# Mutations in an antibody Fv designed against D-aminoacyl-tRNA deacylase

Target, D-aminoacyl-tRNA deacylase from Gammaproteobacteria: MIGLIQRVNHASVAVGDETIAKIGYGLLAFIAVEKHDTENEVDKLLKRMLGYRILTDKAGKMNWGLKDTRCELLLVPQFTLAAMHTQKKGLRPSFDKAALPEHGEQLFDYMYEQAVKAHAHVQKGKFGADMQVTLTNDGPATFVLQASPEEEDGRSVAARAKIKIKTKGRLRK

Starting Fv, with heavy (HC) and light (LC) chains each numbered sequentially: VH: EVQLQESGPSLVKPSQTLSLTCSVTGVSVSISMWNWIRKFPGNKFEYMGYIFDDEDIFYNPSLKSRISFTRDTSKNQFYLKLNSVTTEDTATYYCAIIPTIIWGAGTTVTVSS VL: DVVMTQSPVSLPVSLGDQASISCRSSQSVDFPGGIDFLHWFLQKPGQSPKLLIYKASTRQSGVPDRFSGSGSGTDFTFKISRVEAEDLGVYFCFQSSVDDYTFGGGTKLEIK

The two are predicted to dock like this:
């Protein structure tokens, strides 16, 4: 499961002419469900997103995560994050790692259900819809987080590099 | 849907350790920030701190020398230990998810000889 | 750290009256983006706290529109436009802008 997260001053999702989700300062997360993902990968990725320290404190340092600040979270399904881009000669993306639509929707809905229980201010896009996503990236600050079934101990290079959180700079422990 | 339930002794003697359990249903203990709060007689609340995981724990400085939090993800529970209690620790203790303001029903603990 | 001063301590009302409760913080409770992390909840005897207003002025889902919040920075107000019998209990303000969450002393809403 892949999450591309961006710190935003605001973000919104529209379907047709209707805005269906809107947040202020917080995180926009594009989510791709991969073919072997389970609820375990959802829980791992969600925890990483909630705890990931990319929000700025009053001194301007990135010492805060969503869990610390009650800032908003917007979850947007984006299966194209599962595209294979390595070593291919063609310019046509391949989505062999992406979950089938039914599995993808089930796990995205599960992620949203867990997120609203774990965090106060969560909105979502619409799975399978033609969405227009508007955002202002703050920073910019953009990170890729990953959780996968073959990654029992976080052995994916990208996921391993992104999940280590420094405890230095917290006010209390 | 999400439910938090505190359990533990209702009476503890001074100088003993208070141990409380919060049992969680409807959401996994592994993914949220779990809090302890107490309410003293006279409507005074005190935030005691949180546990997010084994490396991300916060204790209120006024309690830091006496308090510890742990969790058991297999039982979907998290725990409070408060050492060396006095009559001033008599309170109703709540477990909570603060970001969503979901609270347990509370458990009243009296510290008395 | 952040001291929350809530007034009055007791607020006697008649049913149908407007009620107004003040909460003042010793420091600003805002965060980046100008959001005030000041919240209001109600606790009835023997019940869990119930969130009513979050981020100063946003009503929680399912909360009637007779409840409102206003203010910014250090000065906040909670209002009930027409008090009903089910609104009786103790109201608290609560800040979450710093990691030491702090609470007001409560305001008991009671029939006069």
């Amino acid at each position: 499961m892949i999450g591309l997260i961006q710190r935003v001053n605001h973000a919104s999702v529209a379907v047709g002419d209707e805005t269906i989700a809107k947040i202020g300062y917080g995180l926009l997360a594009f989510i791709a469900v991969e073919k072997h993902d389970t609820e375990n990968e959802v829980d791992k990725l969600l925890k990483r997103m909630l705890g990931y320290r990319i929000l700025t404190d009053k001194a301007g340092k990135m010492n805060w995560g969503l869990k610390d600040t009650r800032c908003e979270l917007l979850l947007v399904p984006q299966f194209t994050l599962a595209a294979m881009h390595t070593q291919k000669k063609g310019l046509r993306p391949s989505f062999d790692k992406a979950a089938l639509p039914e599995h993808g929707e089930q796990l995205f809905d599960y992620m949203y259900e867990q997120a609203v229980k774990a965090h106060a201010h969560v909105q979502k896009g619409k799975f399978g819809a033609d969405m227009q996503v508007t955002l202002t990236n703050d920073g910019p600050a953009t990170f890729v987080l990953q959780a996968s079934p073959e990654e029992e101990d976080g052995r994916s290079v990208a996921a391993r590099a992104k999940i280590k959180i420094k405890t230095k700079g917290r006010l209390r422990k | 849907e999400v439910q938090l339930q505190e359990s533990g002794p209702s009476l503890v003697k001074p100088s003993q350790t208070l141990s409380l359990t919060c049992s969680v249903t409807g959401v996994s203990v592994s993914i949220s920030m779990w809090n302890w709060i107490r309410k003293f007689p006279g409507n005074k609340f005190e935030y005691m701190g949180y546990i997010f995981d084994d490396e991300d724990i916060f204790y209120n400085p006024s309690l830091k020398s006496r308090i510890s939090f742990t969790r058991d993800t297999s039982k979907n529970q998290f725990y409070l230990k408060l050492n060396s209690v006095t009559t001033e620790d008599t309170a109703t203790y709540y477990c909570a998810i603060i970001p969503t303001i979901i609270w347990g029903a509370g458990t009243t603990v009296t510290v008395s000889s | 750290d952040v001291v929350m001063t809530q007034s009055p301590v007791s607020l006697p009302v008649s049913l149908g009256d407007q009620a107004s409760i003040s909460c003042r913080s010793s420091q600003s409770v805002d965060f980046p983006g100008g959001i005030d992390f000041l919240h209001w909840f109600l606790q009835k005897p023997g019940q869990s706290p119930k969130l009513l207003i979050y981020k100063a002025s946003t009503r929680q889902s399912g909360v009637p529109d007779r409840f409102s919040g206003s203010g910014s920075g250090t000065d906040f107000t909670f209002k009930i436009s027409r008090v009903e019998a089910e609104d009786l209990g103790v109201y608290f303000c609560f800040q979450s802008s710093v990691d030491d969450y702090t609470f007001g002393g409560g305001t008991k809403l009671e029939i006069k």

All structures and binding effects are computed predictions, not measurements, and may be mistaken.

## Trial 1: HC I31E

HC I31E shifted predicted binding very unfavorably and was dropped. In CDR-H1, HC Ile31 had packed against the target's helical Asp43 and Lys47. The variant could not be placed reliably, so the cause is uncertain, but a carboxylate may be poorly tolerated beside target Asp43.

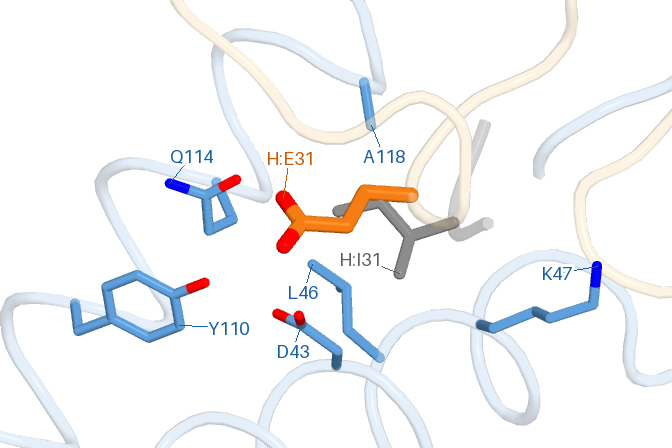
HC I31E laid onto the earlier pose near target Asp43 and Lys47, with the old side chain gray, the new one orange and target residues blue. Each close-up shows one of several predicted models, with close polar atoms joined by dashes; the text goes by what most predictions agree on, which may be fewer bonds.

## Trial 2: HC M33Q and LC P32R

The HC M33Q, LC P32R variant was predicted to be beneficial and became the running best. HC Gln33 (CDR-H1) kept methionine's packing on target Lys67 and added a hydrogen bond to it. LC Arg32 (CDR-L1) retained proline's packing on target Tyr25, hydrogen-bonded to it and formed a salt bridge with Asp138, although it also approached the like-charged Arg7. These gains apparently outweighed the loss of backbone hydrogen bonds to target Lys47 and of HC Ile101 packing on Arg70. Neither mutation could be credited alone.

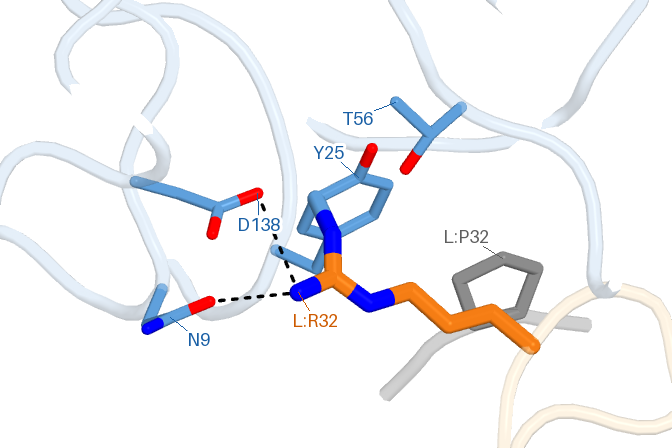
LC P32R with target Asn9, Tyr25, Thr56 and Asp138.

## Trial 3: HC P99Q and HC I101T

Predicted affinity after HC P99Q and HC I101T stood above that of the running best, and both CDR-H3 mutations were carried forward. HC Pro99, which cannot donate hydrogen bonds, had only grazed the target. HC Gln99 bonded to the backbone of target Lys67 and Thr69, made a backbone hydrogen bond with Arg70 and packed on His119. HC residue 101 remained marginal to target Arg70. The contacts pointed to the glutamine, though it was not tested separately.

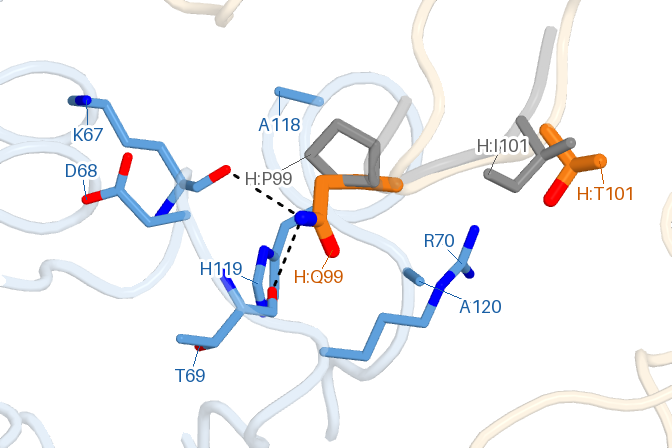
HC P99Q and HC I101T with target Lys67, Thr69, Arg70 and His119.

## Trial 4: LC Y101F

LC Y101F left predicted binding about where it was and was not retained. Removing the hydroxyl in CDR-L3 abolished a hydrogen bond to target Arg172 and left no persistent contact, suggesting that this bond contributed little.

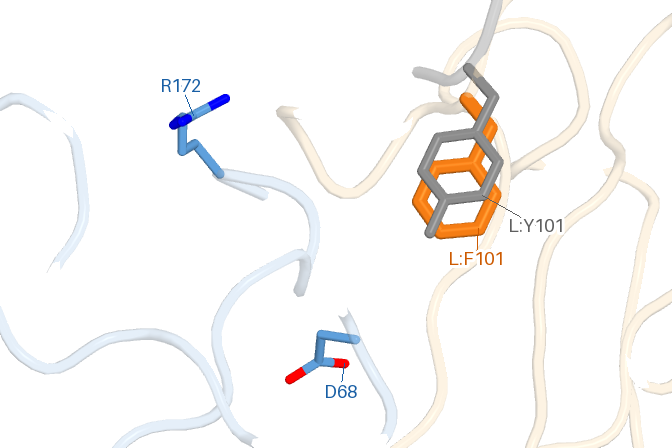
LC Y101F with target Asp68 and Arg172.

## Trial 5: HC Q99F and LC F31L

The HC Q99F, LC F31L variant was predicted to be detrimental and was discarded. HC Phe99 packed on target Asp68 and Arg70 and kept its backbone bond to Arg70, but could not reproduce glutamine's bonds to Lys67 and Thr69. HC Ile98 also lost its backbone bond to target Arg70. In CDR-L1, LC Leu31 still met target Trp64 but exchanged Tyr25 and Thr56 for Asp57. Either mutation could have been responsible.

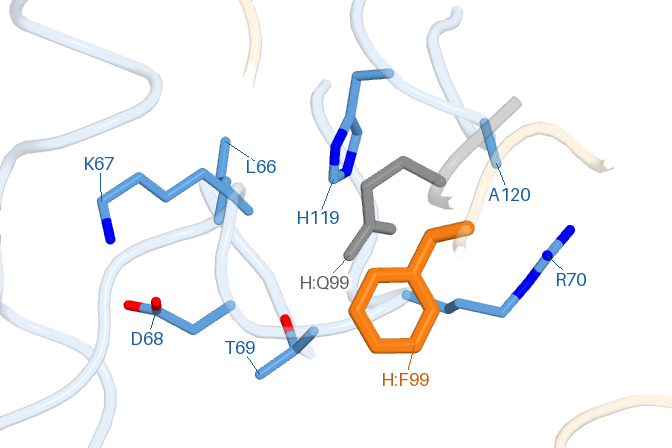
HC Q99F with target Lys67, Asp68, Thr69 and Arg70.

## Trial 6: LC V29K and LC V98D

Modelled affinity after LC V29K and LC V98D fell below that of the running best, so neither was kept. LC residue 29 (CDR-L1) had no lasting target contact before or after, and LC Asp98 (CDR-L3) merely brushed target Trp64, where valine had made no stable contact. The contacts did not explain the decline.

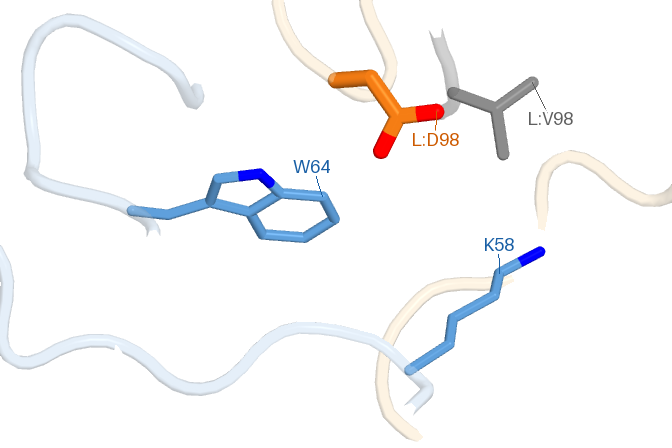
LC V98D with target Lys58 and Trp64.

## Trial 7: LC D99T

LC D99T left expected binding essentially unchanged and was set aside. This CDR-L3 residue traded a glancing contact with target Arg172 for one with Trp64, consistent with a peripheral position.

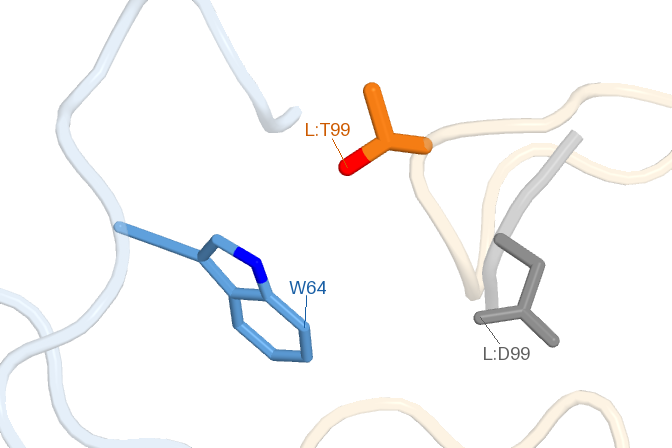
LC D99T near target Trp64, with the old binder laid onto the new pose.

## Trial 8: HC S32A

HC S32A was predicted to be beneficial and joined the running best. Both serine and alanine at this CDR-H1 position packed on the target's helical Ala118. With that contact unchanged, one plausible reading is that a methyl group suited the nonpolar neighbor better than a hydroxyl, which is costly to strip of water.

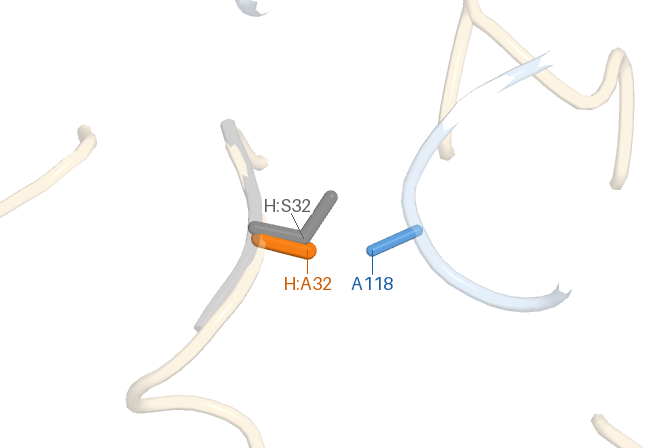
HC S32A with target Ala118.

## Trial 9: HC D56Y and LC S97W

Predicted affinity after HC D56Y and LC S97W stood far below that of the running best, and both were rejected. HC Asp56 (CDR-H2) had formed salt bridges with target Arg53 and Lys67, whereas tyrosine only packed on Leu171. LC Trp97 (CDR-L3) lay against target Lys58, where serine had skimmed Trp64, and HC Ile31 lost contact with target Ala118. Leaving the basic pair without its acidic partner was a likely cost, though the added tryptophan may have contributed.

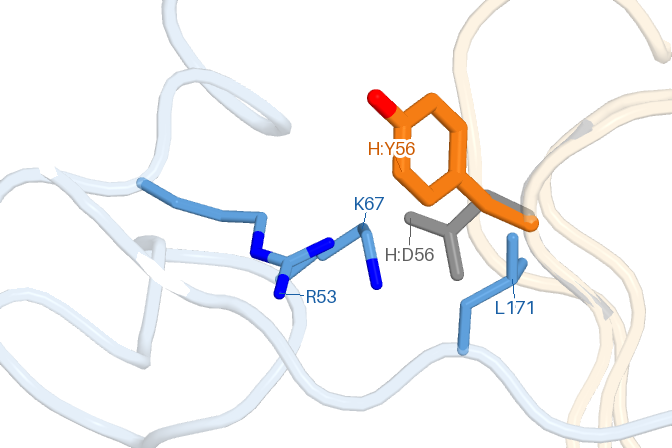
HC D56Y with target Arg53, Lys67 and Leu171.

## Trial 10: HC V27T and LC K55Y

Together, HC V27T and LC K55Y shifted predicted binding unfavorably and were not adopted. HC Thr27 (CDR-H1) preserved packing on target Lys117 and added a hydrogen bond to Gln114, while HC Phe52 gained contact with target Leu50. LC Tyr55 (CDR-L2) still packed on target Arg70 and bonded to its backbone, but lacked lysine's salt bridge to Glu72. That missing charge pair may have outweighed the gains.

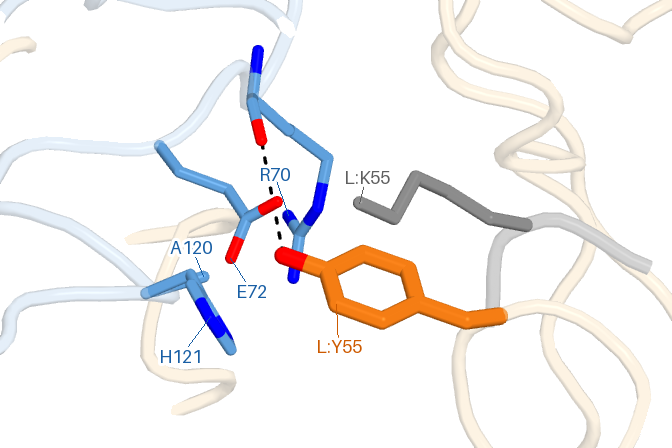
LC K55Y with target Arg70 and Glu72.

## Trial 11: LC R32M

The LC R32M variant was predicted to be detrimental, so arginine stayed. In the running best, LC Arg32 hydrogen-bonded to target Asn9, Tyr25 and Thr56 and paired with Asp138. Methionine kept only the Tyr25 packing. HC Thr100 also lost its bond to the target Lys117 backbone, and LC Phe31 its contact with Thr69. This single mutation suggested that the guanidinium's polar network was worth more than relief from nearby target Arg7.

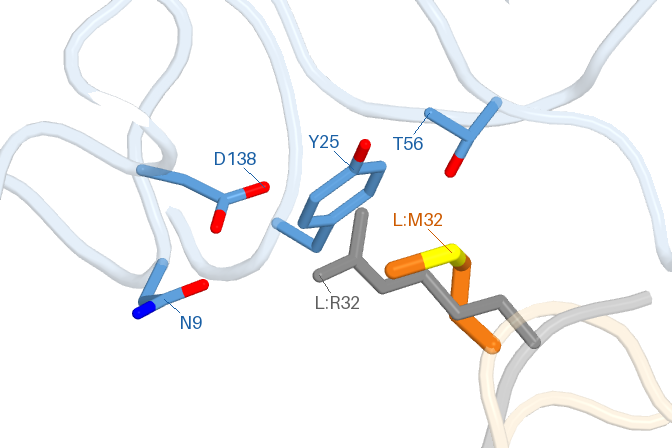
LC R32M with target Asn9, Tyr25, Thr56 and Asp138.

## Trial 12: HC G26F and HC I31Q

Computed affinity after HC G26F and HC I31Q lay far below that of the running best, and the pair was dropped. HC Phe26 (CDR-H1) kept glycine's backbone bond to target Lys117. HC Gln31 touched only target Asp43, whereas isoleucine had also reached Gln114 and Ala118. HC Thr100 lost its hold on target Lys117, although HC Gln99 gained packing on Lys67. As with HC I31E, a polar replacement may have disrupted hydrophobic packing, but losing the flexible glycine could also have mattered.

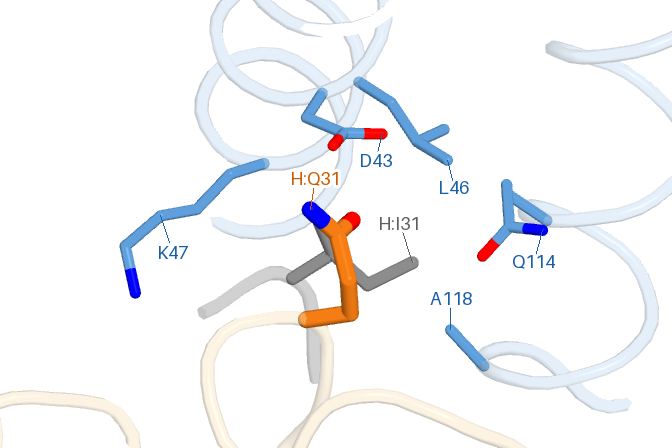
HC I31Q with target Asp43, Gln114 and Ala118.

## Trial 13: LC F31Y

LC F31Y made no clear difference to predicted binding, and phenylalanine was kept. The ring still packed on target Tyr25, Trp64 and Cys71, losing Thr69 while gaining packing on Thr56 and a hydrogen bond to its backbone. Either aromatic residue appeared to suit this patch.

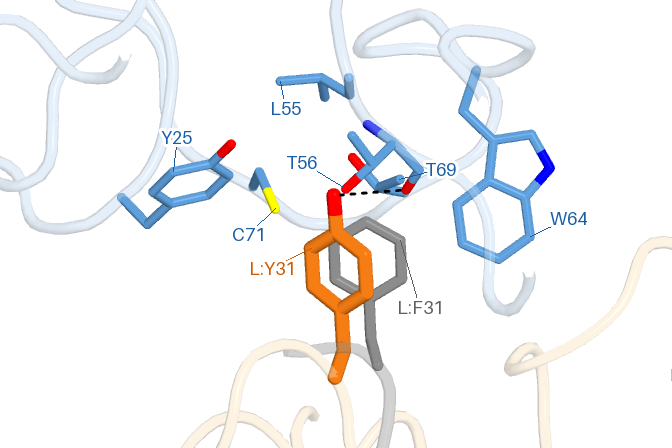
LC F31Y with target Tyr25, Thr56, Trp64, Thr69 and Cys71.

## Trial 14: HC T100W and HC T101W

The HC T100W, HC T101W variant was predicted to be strongly detrimental and was discarded. HC Thr100 had bonded to the target Lys117 backbone and packed on Lys117, Ala118 and His119. Tryptophan met only His119 and Ala120, and HC residue 101 still scarcely reached target Arg70. HC Gln99 exchanged its bonds to the target Lys67 and Thr69 backbone for one to Asp68, and HC Ile98 lost its bond to Arg70. The added bulk probably displaced CDR-H3.

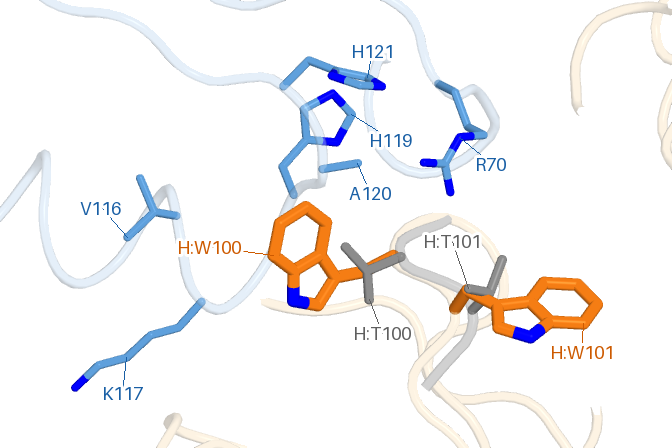
HC T100W and HC T101W near target Arg70, Lys117, His119 and Ala120, with the old binder laid onto the new pose.

## Trial 15: HC Q99T and LC F31L

Predicted affinity after HC Q99T and LC F31L stood below that of the running best, so neither was retained. HC Thr99 kept only the backbone bond to target Arg70, presumably being too short to reach Lys67 and Thr69. LC Leu31 held target Trp64 but left Tyr25, Thr69 and Cys71 for Asp57 and Lys58. HC Thr100 released target Lys117, and LC Arg32 lost its bond to Tyr25. Because trial 5 also included LC F31L, the cost of replacing HC Gln99 remained unresolved.

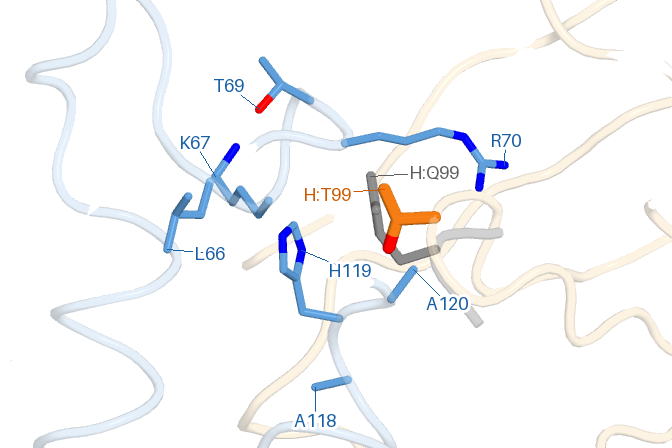
HC Q99T with target Lys67, Thr69, Arg70 and His119.

## Final design

The best design carried HC S32A, M33Q, P99Q and I101T with LC P32R. It was predicted to bind far better than the start, with a confidently modelled interface.

Final sequence: VH: EVQLQESGPSLVKPSQTLSLTCSVTGVSVSIAQWNWIRKFPGNKFEYMGYIFDDEDIFYNPSLKSRISFTRDTSKNQFYLKLNSVTTEDTATYYCAIIQTTIWGAGTTVTVSS VL: DVVMTQSPVSLPVSLGDQASISCRSSQSVDFRGGIDFLHWFLQKPGQSPKLLIYKASTRQSGVPDRFSGSGSGTDFTFKISRVEAEDLGVYFCFQSSVDDYTFGGGTKLEIK

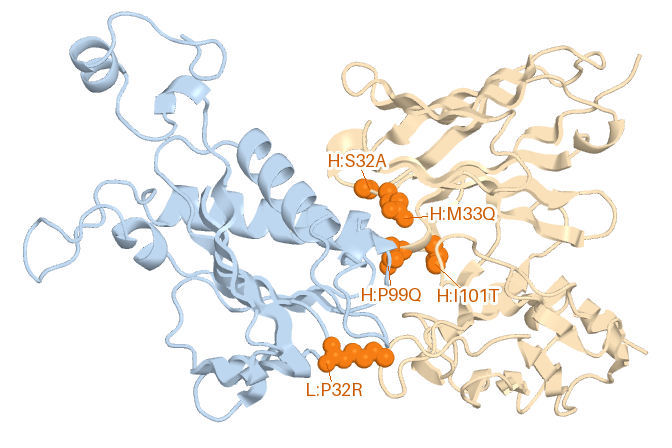
The final complex, with the target pale blue, the binder pale orange and side chains that differ from the start as orange spheres.

## What the predictions favored

The predictions favored polar side chains around target Lys67 to Arg70: glutamines at HC 33 and 99 for hydrogen bonding, and a compact threonine at HC 100 beside target Lys117. They also favored complementary charges, with HC Asp56 facing target Arg53 and Lys67, LC Lys55 facing Glu72, and LC Arg32 facing Asp138. HC Asp53 paired with target Lys47 but was never varied.

Nonpolar packing suited HC Ile31 and Ala32 near target Ala118, and an aromatic ring at LC 31 suited target Tyr25 and Trp64. LC 99 and 101 tolerated the substitutions tried.

Variants fared worse in the predictions when they placed a polar residue at HC 31, removed a salt bridge, put leucine at LC 31 or crowded CDR-H3 with large rings. Many of these mutations came in pairs, so the firmest single-position evidence supported HC Ile31, HC Ala32 and LC Arg32.